# Reading a minibinder interface with a Campylobacter guanylyltransferase

The target is molybdenum cofactor guanylyltransferase protein A from Campylobacter. Its site combines helices bearing aromatic, aliphatic and polar side chains with neighboring loops and a hydrophobic chain end.

Target sequence: MKNALILAGGKSSRMGVDKTTLEFGGFASITHFLFFRLNAIFDEVKVAAKGEKFRPPLPVLVDDFAEFAPIFVIANLDKYYNDPVFIIAADTPLIEAKTIYELSNSNSLVTLASDGEHLHYLCGFYHPKIAPVARQMIQNGDLRLSNLAKRSEFKSIKFENSKQFFNINTKDDYEKAKLYSSNFI

The binder has 70 residues and faces this site with four strands.

Starting sequence: DAERVIRKVVSKYDGYTKYKRVVYSAPTPSAKGDELLVIFVNLYRKDGTLGLAAAWVYNFRTKRLAELFE

Structure prediction before any mutation:
């Protein structure tokens, strides 16, 4: 698979710290953990963030507006990519490889994972051709990924293991996610 | 040394005789400052499609080796 982009530019208000830089799974950060896992199956893995904030450094696509809403990252995909991009939030570090493979088999401009209860807009493939639609929505003051998906012929795929979509938003979430990951090294 | 650990990991996939094997690695520090080595093993089918992707992590201080991606 060609391209993955980790979104690490969001505001991290509930934890009081930048959660994307918290240590995880023995790695220097949650973002490093996810980066090395995705680097197993993607030719190119990058991180969308306001600037280089990771130690050791990761390959960052600088996006000054990513902290406001993820649609700003999507609005620039055609600037950097010619092929579909797997978009995932840094706070979803436990994503399974099988899920990514199944999502990659779609020809839709937007293909999203579902757990049957929620549609995960930051876990799926976005074609760069969606970027002009995202830019038009931003210009009109609409930042909602649900509306971006509706304006495309999006597909969703349901997966039974919902734990892979667990988002880390609080200190309790962080501790729970650590119990799910293998204790190693 | 790193080369010995890479061979140990790669040998786990010796049974995949109908695949083209691509192996690479990358060093990274742990959260505690230990030296880690991430080892990637990709198995391609004859048609060039990815059949299996595996990643392993090794800690040079503890000598522990674990599967990173399942």
């Amino acid at each position: 698979m060609k391209n993955a982009l980790i979104l690490a530019g969001g505001k991290s208000s509930r934890m009081g710290v930048d959660k994307t830089t918290l240590e995880f799974g023995g790695f220097a950060s949650i973002t490093h953990f996810l980066f090395f896992r995705l680097n197993a199956i993607f030719d190119e893995v990058k991180v969308a963030a306001k600037g280089e904030k990771f130690r050791p450094p990761l390959p960052v696509l600088v996006d000054d507006f990513a902290e406001f809403a993820p649609i700003f990252v999507i609005a620039n995909l055609d600037k950097y990519y010619n092929d579909p991009v797997f978009i995932i939030a840094a706070d979803t570090p436990l994503i399974e490889a099988k899920t990514i493979y199944e999502l990659s088999n779609s020809n839709s401009l937007v293909t999203l994972a579902s757990d049957g209860e929620h549609l995960h807009y930051l876990c799926g493939f976005y074609h760069p051709k969606i970027a002009p639609v995202a830019r038009q929505m931003i210009q009109n003051g609409d930042l909602r990924l649900s509306n971006l998906a509706k304006r495309s012929e999006f597909k969703s795929i349901k997966f039974e293991n919902s734990k892979q979509f667990f988002n880390i938003n609080t200190k309790d979430d962080y501790e729970k996610a650590k119990l799910y990951s293998s204790n190693f090294i | 040394d790193a080369e010995r650990v890479i061979r140990k990991v790669v040998s786990k996939y010796d049974g995949y005789t109908k695949y083209k094997r691509v192996v690479y690695s990358a060093p990274t520090p742990s959260a505690k400052g230990d030296e880690l080595l991430v080892i990637f093993v990709n198995l391609y089918r004859k048609d060039g499609t990815l059949g299996l992707a595996a990643a392993w992590v090794y800690n040079f201080r503890t000598k522990r080796l674990a599967e990173l991606f399942e």

All structures and outcomes here come from computation, and none from experiment. Each candidate makes one edit to the reference, the best design so far.

## A55T

Problem: What is the expected effect of A55T on binding?

Solution: It is expected to diminish binding greatly. Binder Ala55, on the third strand, only grazes target Ala40, and with threonine the binder cannot be placed reliably. There may be too little room for a branched side chain. Alanine stays.

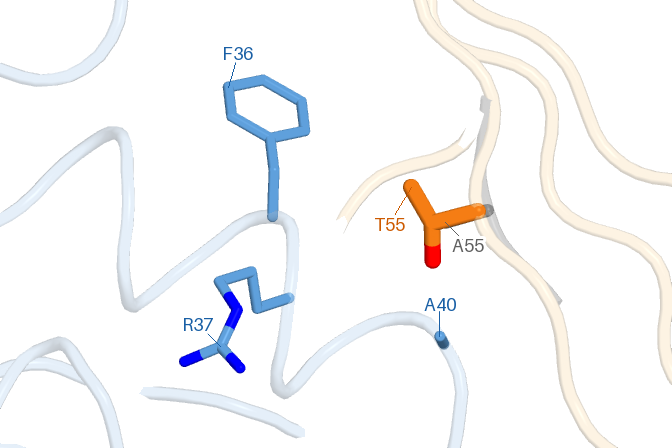
A55T laid onto the reference pose, with the old side chain gray, the new one orange, and target Phe36, Arg37 and Ala40 blue. Throughout, dashed lines are the polar contacts of just the one model drawn; some don't hold up in repeat predictions, and the text doesn't count them.

## F69I

Problem: What happens to binding when the binder carries F69I?

Solution: Binding probably improves. On the fourth strand, isoleucine meets target Arg37, Ile41 and Ala97, just as phenylalanine does. Although binder Phe40 loses target Phe36 and binder Ala53 loses target Ile41, the smaller hydrophobic side chain may fit better between the helices. F69I is carried forward.

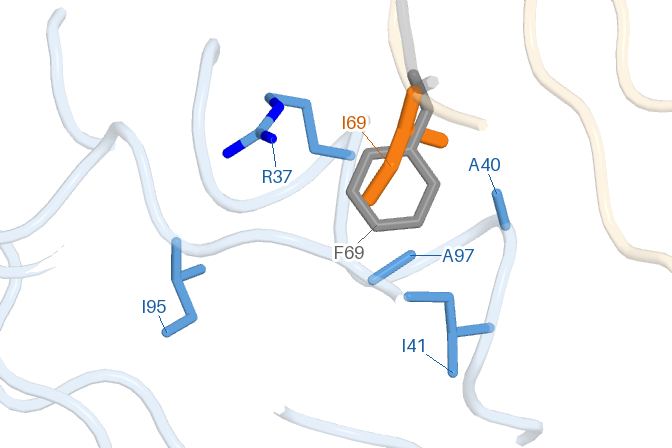
F69I with target Arg37, Ala40, Ile41, Ile95 and Ala97.

## P29L

Problem: After P29L, how well does this binder bind?

Solution: Probably far better than before. Leucine keeps the first strand's contact with target Pro56 and adds a backbone-to-backbone hydrogen bond with target Ala28, which binder Ala31 now also touches. Proline has no amide hydrogen to donate, so replacing it plausibly lets the backbones pair. P29L joins the reference.

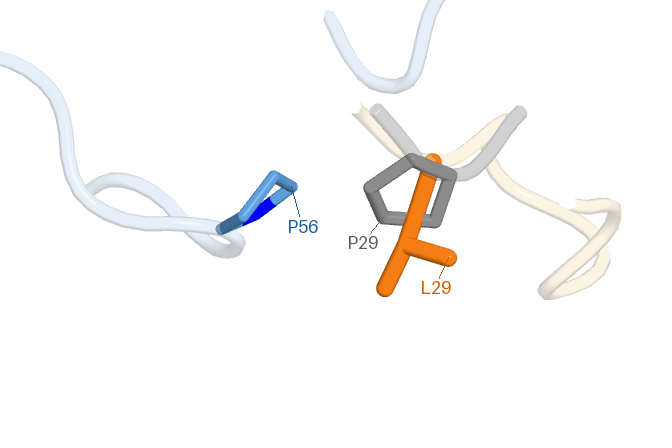
P29L beside target Pro56.

## Y24R

Problem: What's the binding verdict on Y24R?

Solution: Favorable, with stronger binding predicted. Both residues hydrogen-bond from the first strand to the backbone of target Asn39, though arginine's flexible, charged donor may suit it better. Elsewhere, binder Asn42 gains a hydrogen bond to the backbone of target Ala40, and binder Ala53 regains target Ile41. Y24R is kept.

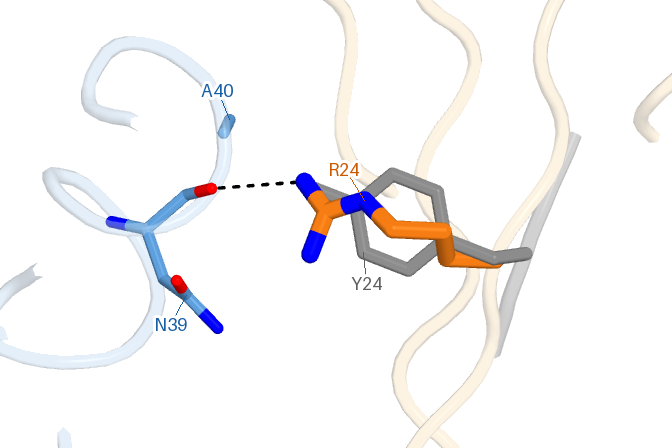
Y24R with target Asn39 and Ala40.

## A55T

Problem: Following A55T, how does the binder compare with the updated reference?

Solution: It is predicted to bind far worse. Alanine's light touch on target Ala40 again gives way to an uncertain binding arrangement. The intervening edits do not rescue threonine, which suggests a local constraint. The reference stands.

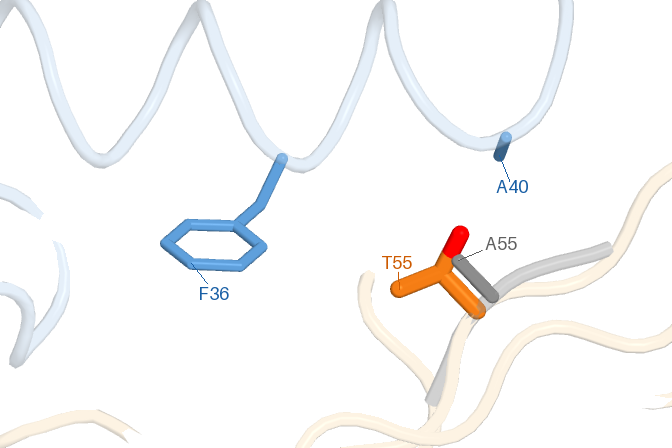
A55T near target Phe36 and Ala40.

## E67L

Problem: What effect should we expect from E67L?

Solution: It is expected to enhance binding. Neither glutamate nor leucine at this fourth-strand position holds a lasting contact with the target, so contacts do not explain the gain. Leucine generally suits strands better and might steady the sheet. E67L is carried forward.

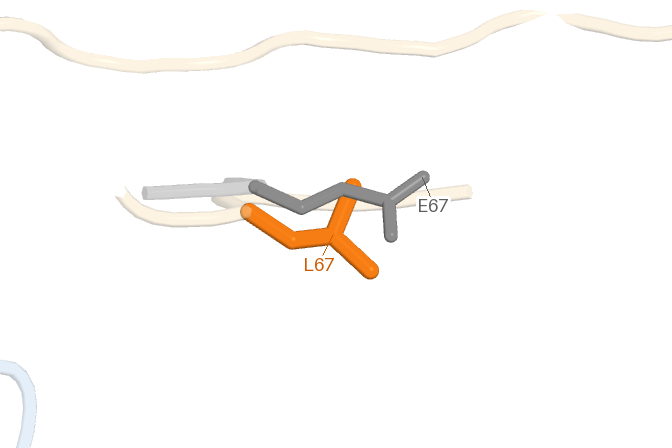
E67L, with no target residue near enough to draw.

## R64E

Problem: What becomes of binding when the binder carries R64E?

Solution: Binding probably stays level. Arginine on the fourth strand rests against target Ile185, whereas glutamate finds no stable partner. Binder Val57 and Asn59 also lose Ile185, but binder Ala66 picks it up, suggesting an adaptable target tail. Arg64 stays.

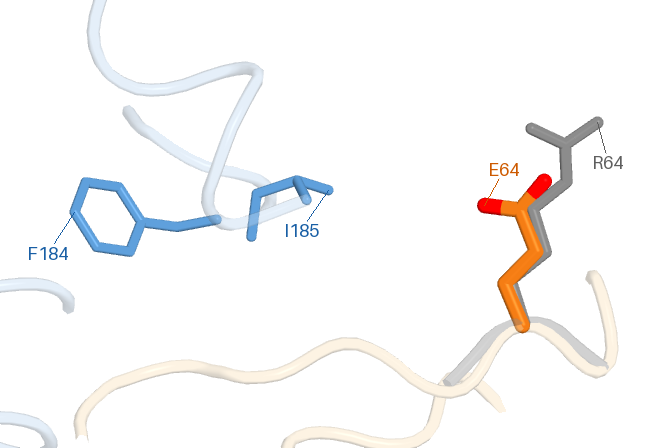
R64E with target Phe184 and Ile185.

## A26Q

Problem: How well does the binder bind after A26Q?

Solution: Probably about as well as before. Alanine on the first strand only brushes target Phe36, while glutamine lies against it and hydrogen-bonds to target Asn39. Binder Phe40 loses its own contact with Phe36, which may cancel the gain. The edit is left behind.

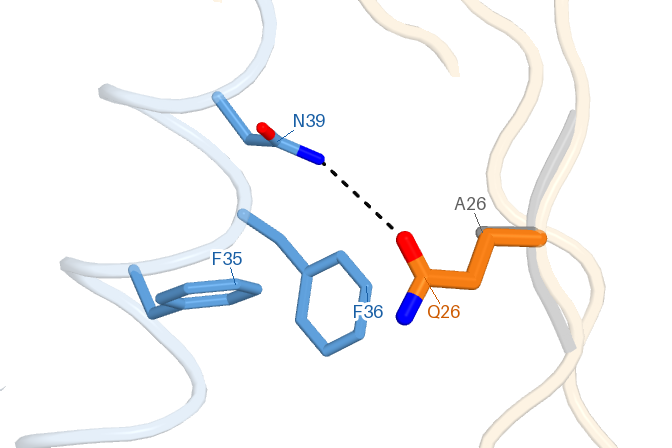
A26Q with target Phe35, Phe36 and Asn39.

## V57A

Problem: What's the verdict on V57A?

Solution: Indifferent, with no real change predicted. Like valine, alanine reaches target Phe27 and Ile185 from the third strand, so the extra bulk appears dispensable. Binder Ala53 loses its hydrogen bond to target Tyr101, and binder Leu68 loses target Phe33 and Phe36, at no evident cost. Val57 remains.

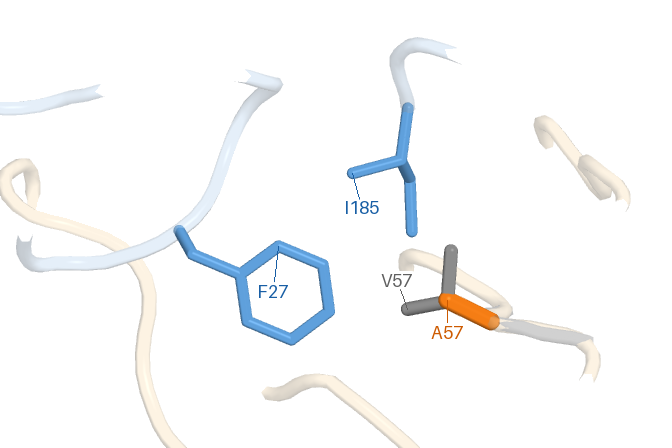
V57A with target Phe27 and Ile185.

## A55F

Problem: Following A55F, how does the binder compare with the reference?

Solution: It is modelled to bind far worse. Alanine just skims target Phe36 and Ala40, and phenylalanine leaves no dependable model of the complex. Since both a polar branch and a hydrophobic ring fare poorly, size is the likely problem: the sheet seems to lie too close to the helix for either. Ala55 stays.

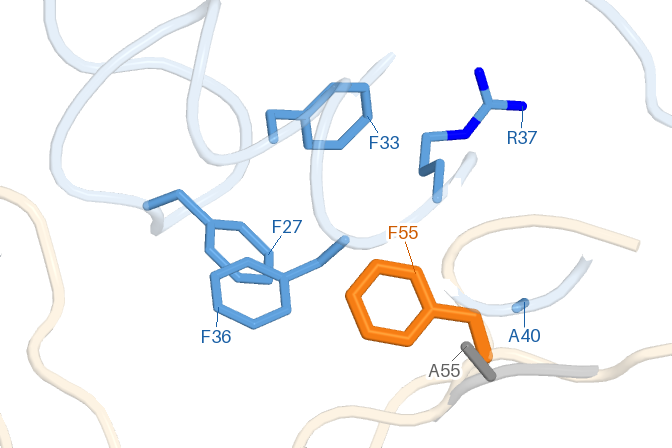
A55F laid onto the reference pose, with target Phe27, Phe33, Phe36, Arg37 and Ala40.

## E70D

Problem: In short, what is E70D expected to do to binding?

Solution: It is expected to have no effect. The binder's last residue makes only glancing contact with target Ala97 in either form. Shortening it while keeping its charge presumably disturbs little. The reference is unchanged.

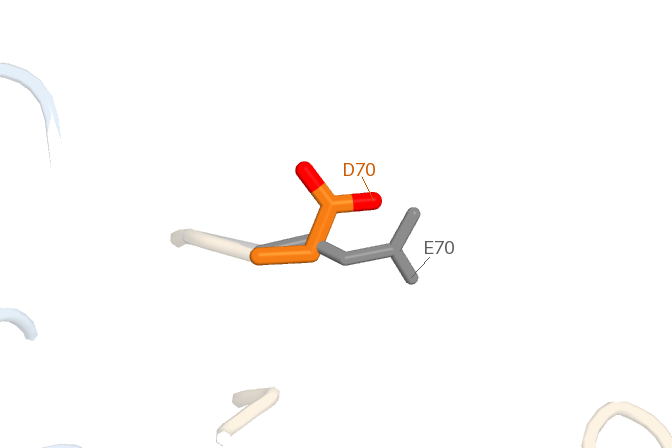
E70D, with no target residue close enough to show.

## F40P

Problem: What happens to binding with F40P?

Solution: Binding probably deteriorates sharply. Phenylalanine on the second strand covers target Phe36, Asn39 and Ala40, but proline reaches only Ala40. Binder Thr28 and Val38 also lose target Phe27, and binder Leu29 loses target Pro56. New hydrogen bonds to target Gly26 and Tyr101 do not compensate. Beyond removing the aromatic ring, proline likely distorts the strand. Phe40 is retained.

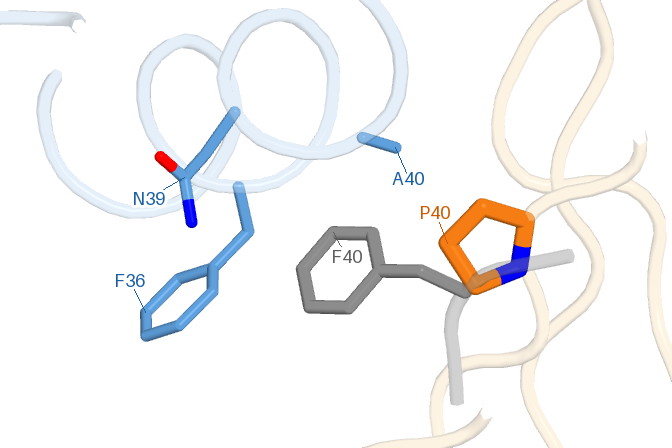
F40P with target Phe36, Asn39 and Ala40.

## I69Y

Problem: After I69Y, how well does this binder bind?

Solution: Probably much less well than before. Tyrosine keeps isoleucine's contacts with target Arg37 and Ala97, adds target Ile41, and hydrogen-bonds to the target backbone at Ile95 and Ala97. Binder Ala66 also gains target Phe184. Yet the backbones of binder Ala53 and Leu68 lose their hydrogen bonds to target Tyr101 and Arg37, respectively, and binder Arg64 loses target Ile185. Phenylalanine also trails isoleucine here, so a ring may fit locally at the expense of the wider interface. Ile69 stays.

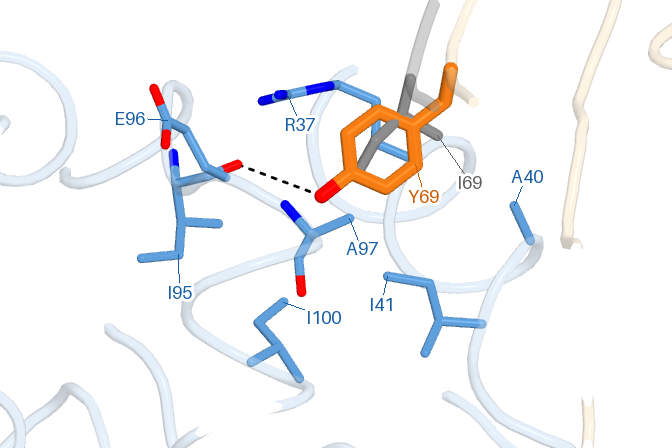
I69Y with target residues including Arg37, Ile41, Ile95 and Ala97.

## F40W

Problem: What's the binding verdict on F40W?

Solution: Indifferent, with predicted binding essentially unchanged. Tryptophan still covers target Phe36, Asn39 and Ala40, and adds a hydrogen bond to the Phe36 backbone. Losses may offset this: binder Leu68 no longer nestles against target Phe36 and Arg37, and binder Ala53 gives up its bond to target Tyr101. The reference keeps Phe40.

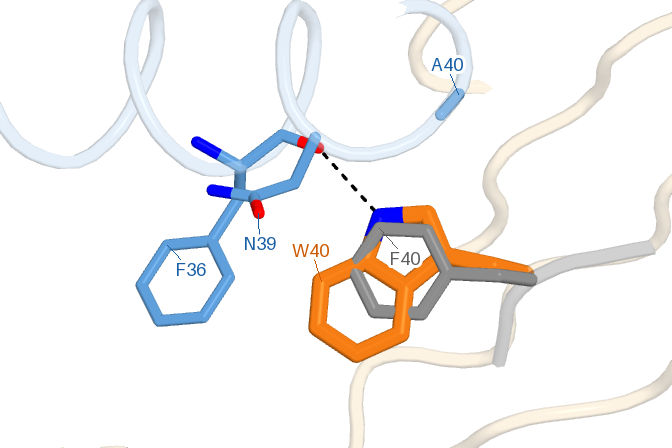
F40W with target Phe36, Asn39 and Ala40.

## T62L

Problem: Following T62L, how does the candidate compare with the reference?

Solution: It is predicted to bind comparably. Threonine and leucine alike scarcely reach target Ile185 from this binder loop, so the added hydrophobic surface probably goes unused. Thr62 remains.

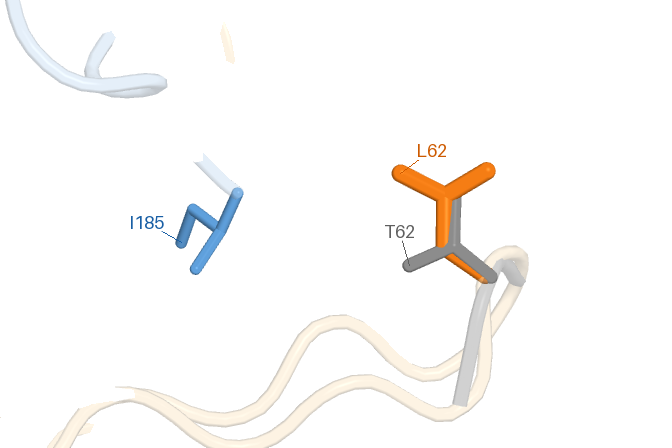
T62L near target Ile185.

## L68Q

Problem: What is the expected effect of L68Q?

Solution: It is expected to diminish binding severely. Leucine on the fourth strand sits among target Phe27, Phe33, Phe36 and Arg37, with its backbone hydrogen-bonded to Arg37. With glutamine, no trustworthy placement emerges. Burying a polar amide among aromatic rings likely strips away water without supplying new partners. Leu68 is kept.

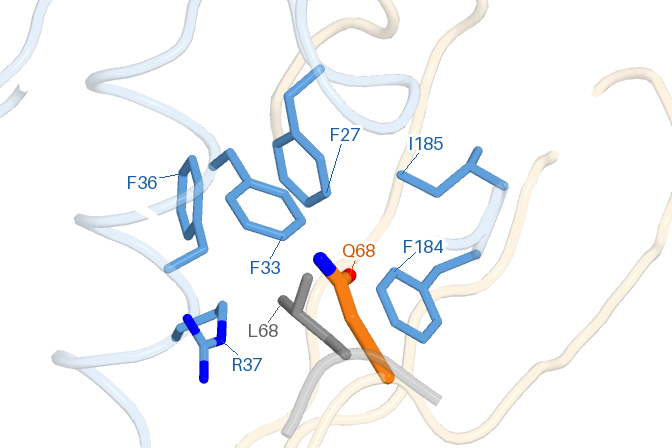
L68Q with target Phe27, Phe33, Phe36, Arg37, Phe184 and Ile185.

## N42S

Problem: What happens to binding when the binder carries N42S?

Solution: Binding probably holds level. Asparagine on the second strand hydrogen-bonds to the backbone of target Ala40, which the shorter serine merely grazes. That bond seems to add little, perhaps because water can replace it. The reference stands.

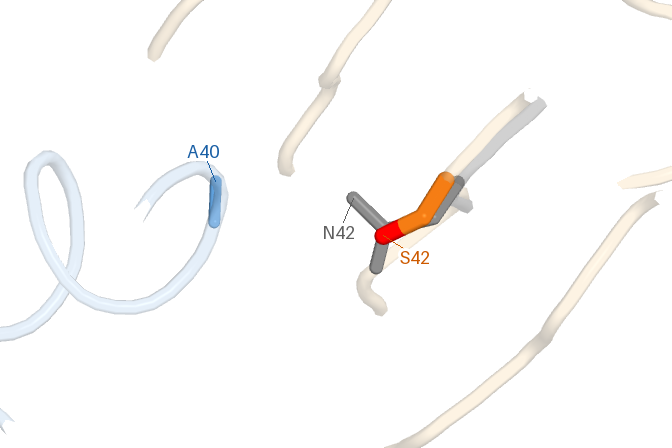
N42S beside target Ala40.

## Y24R+P29L+E67L+F69I

The best design of the series carries Y24R+P29L+E67L+F69I. Its interface is modelled with confidence, and it is predicted to bind far better than the start.

Final sequence: DAERVIRKVVSKYDGYTKYKRVVRSAPTLSAKGDELLVIFVNLYRKDGTLGLAAAWVYNFRTKRLALLIE

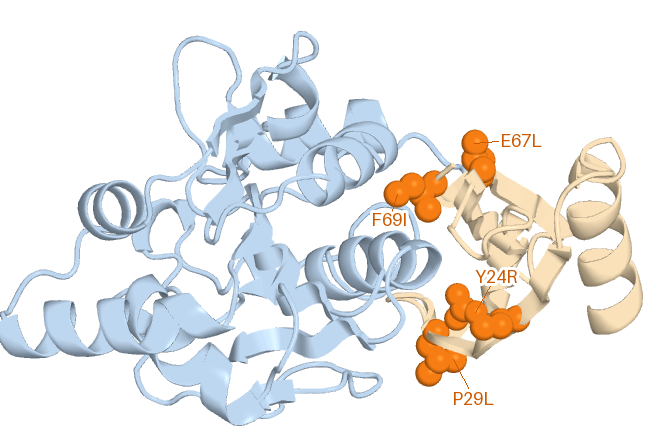
The final complex, with the target pale blue, the binder pale orange, and the side chains of Y24R+P29L+E67L+F69I as orange spheres.

## What this target wants from a binder

The predictions favor a sheet lying close against the target's hydrophobic surface. At its center are binder Leu68, among target Phe27, Phe33 and Phe36, and an aromatic residue at binder position 40, supported by Thr28 and Val38. Binder position 55 does best with small alanine, and position 69 with isoleucine rather than a ring.

Around this center, the predictions favor leucine at binder position 29, whose backbone can donate a hydrogen bond, arginine at 24 facing target Asn39, and leucine at 67 for reasons the contacts leave open. Binder positions 26, 42, 57, 62, 64 and 70 tolerate the substitutions tried.

They disfavor added bulk at binder position 55, a polar amide at 68, tyrosine at 69, and proline at 29 or 40. An extra hydrogen bond does not by itself predict stronger binding, so each new contact needs weighing against what the rest of the interface gives up.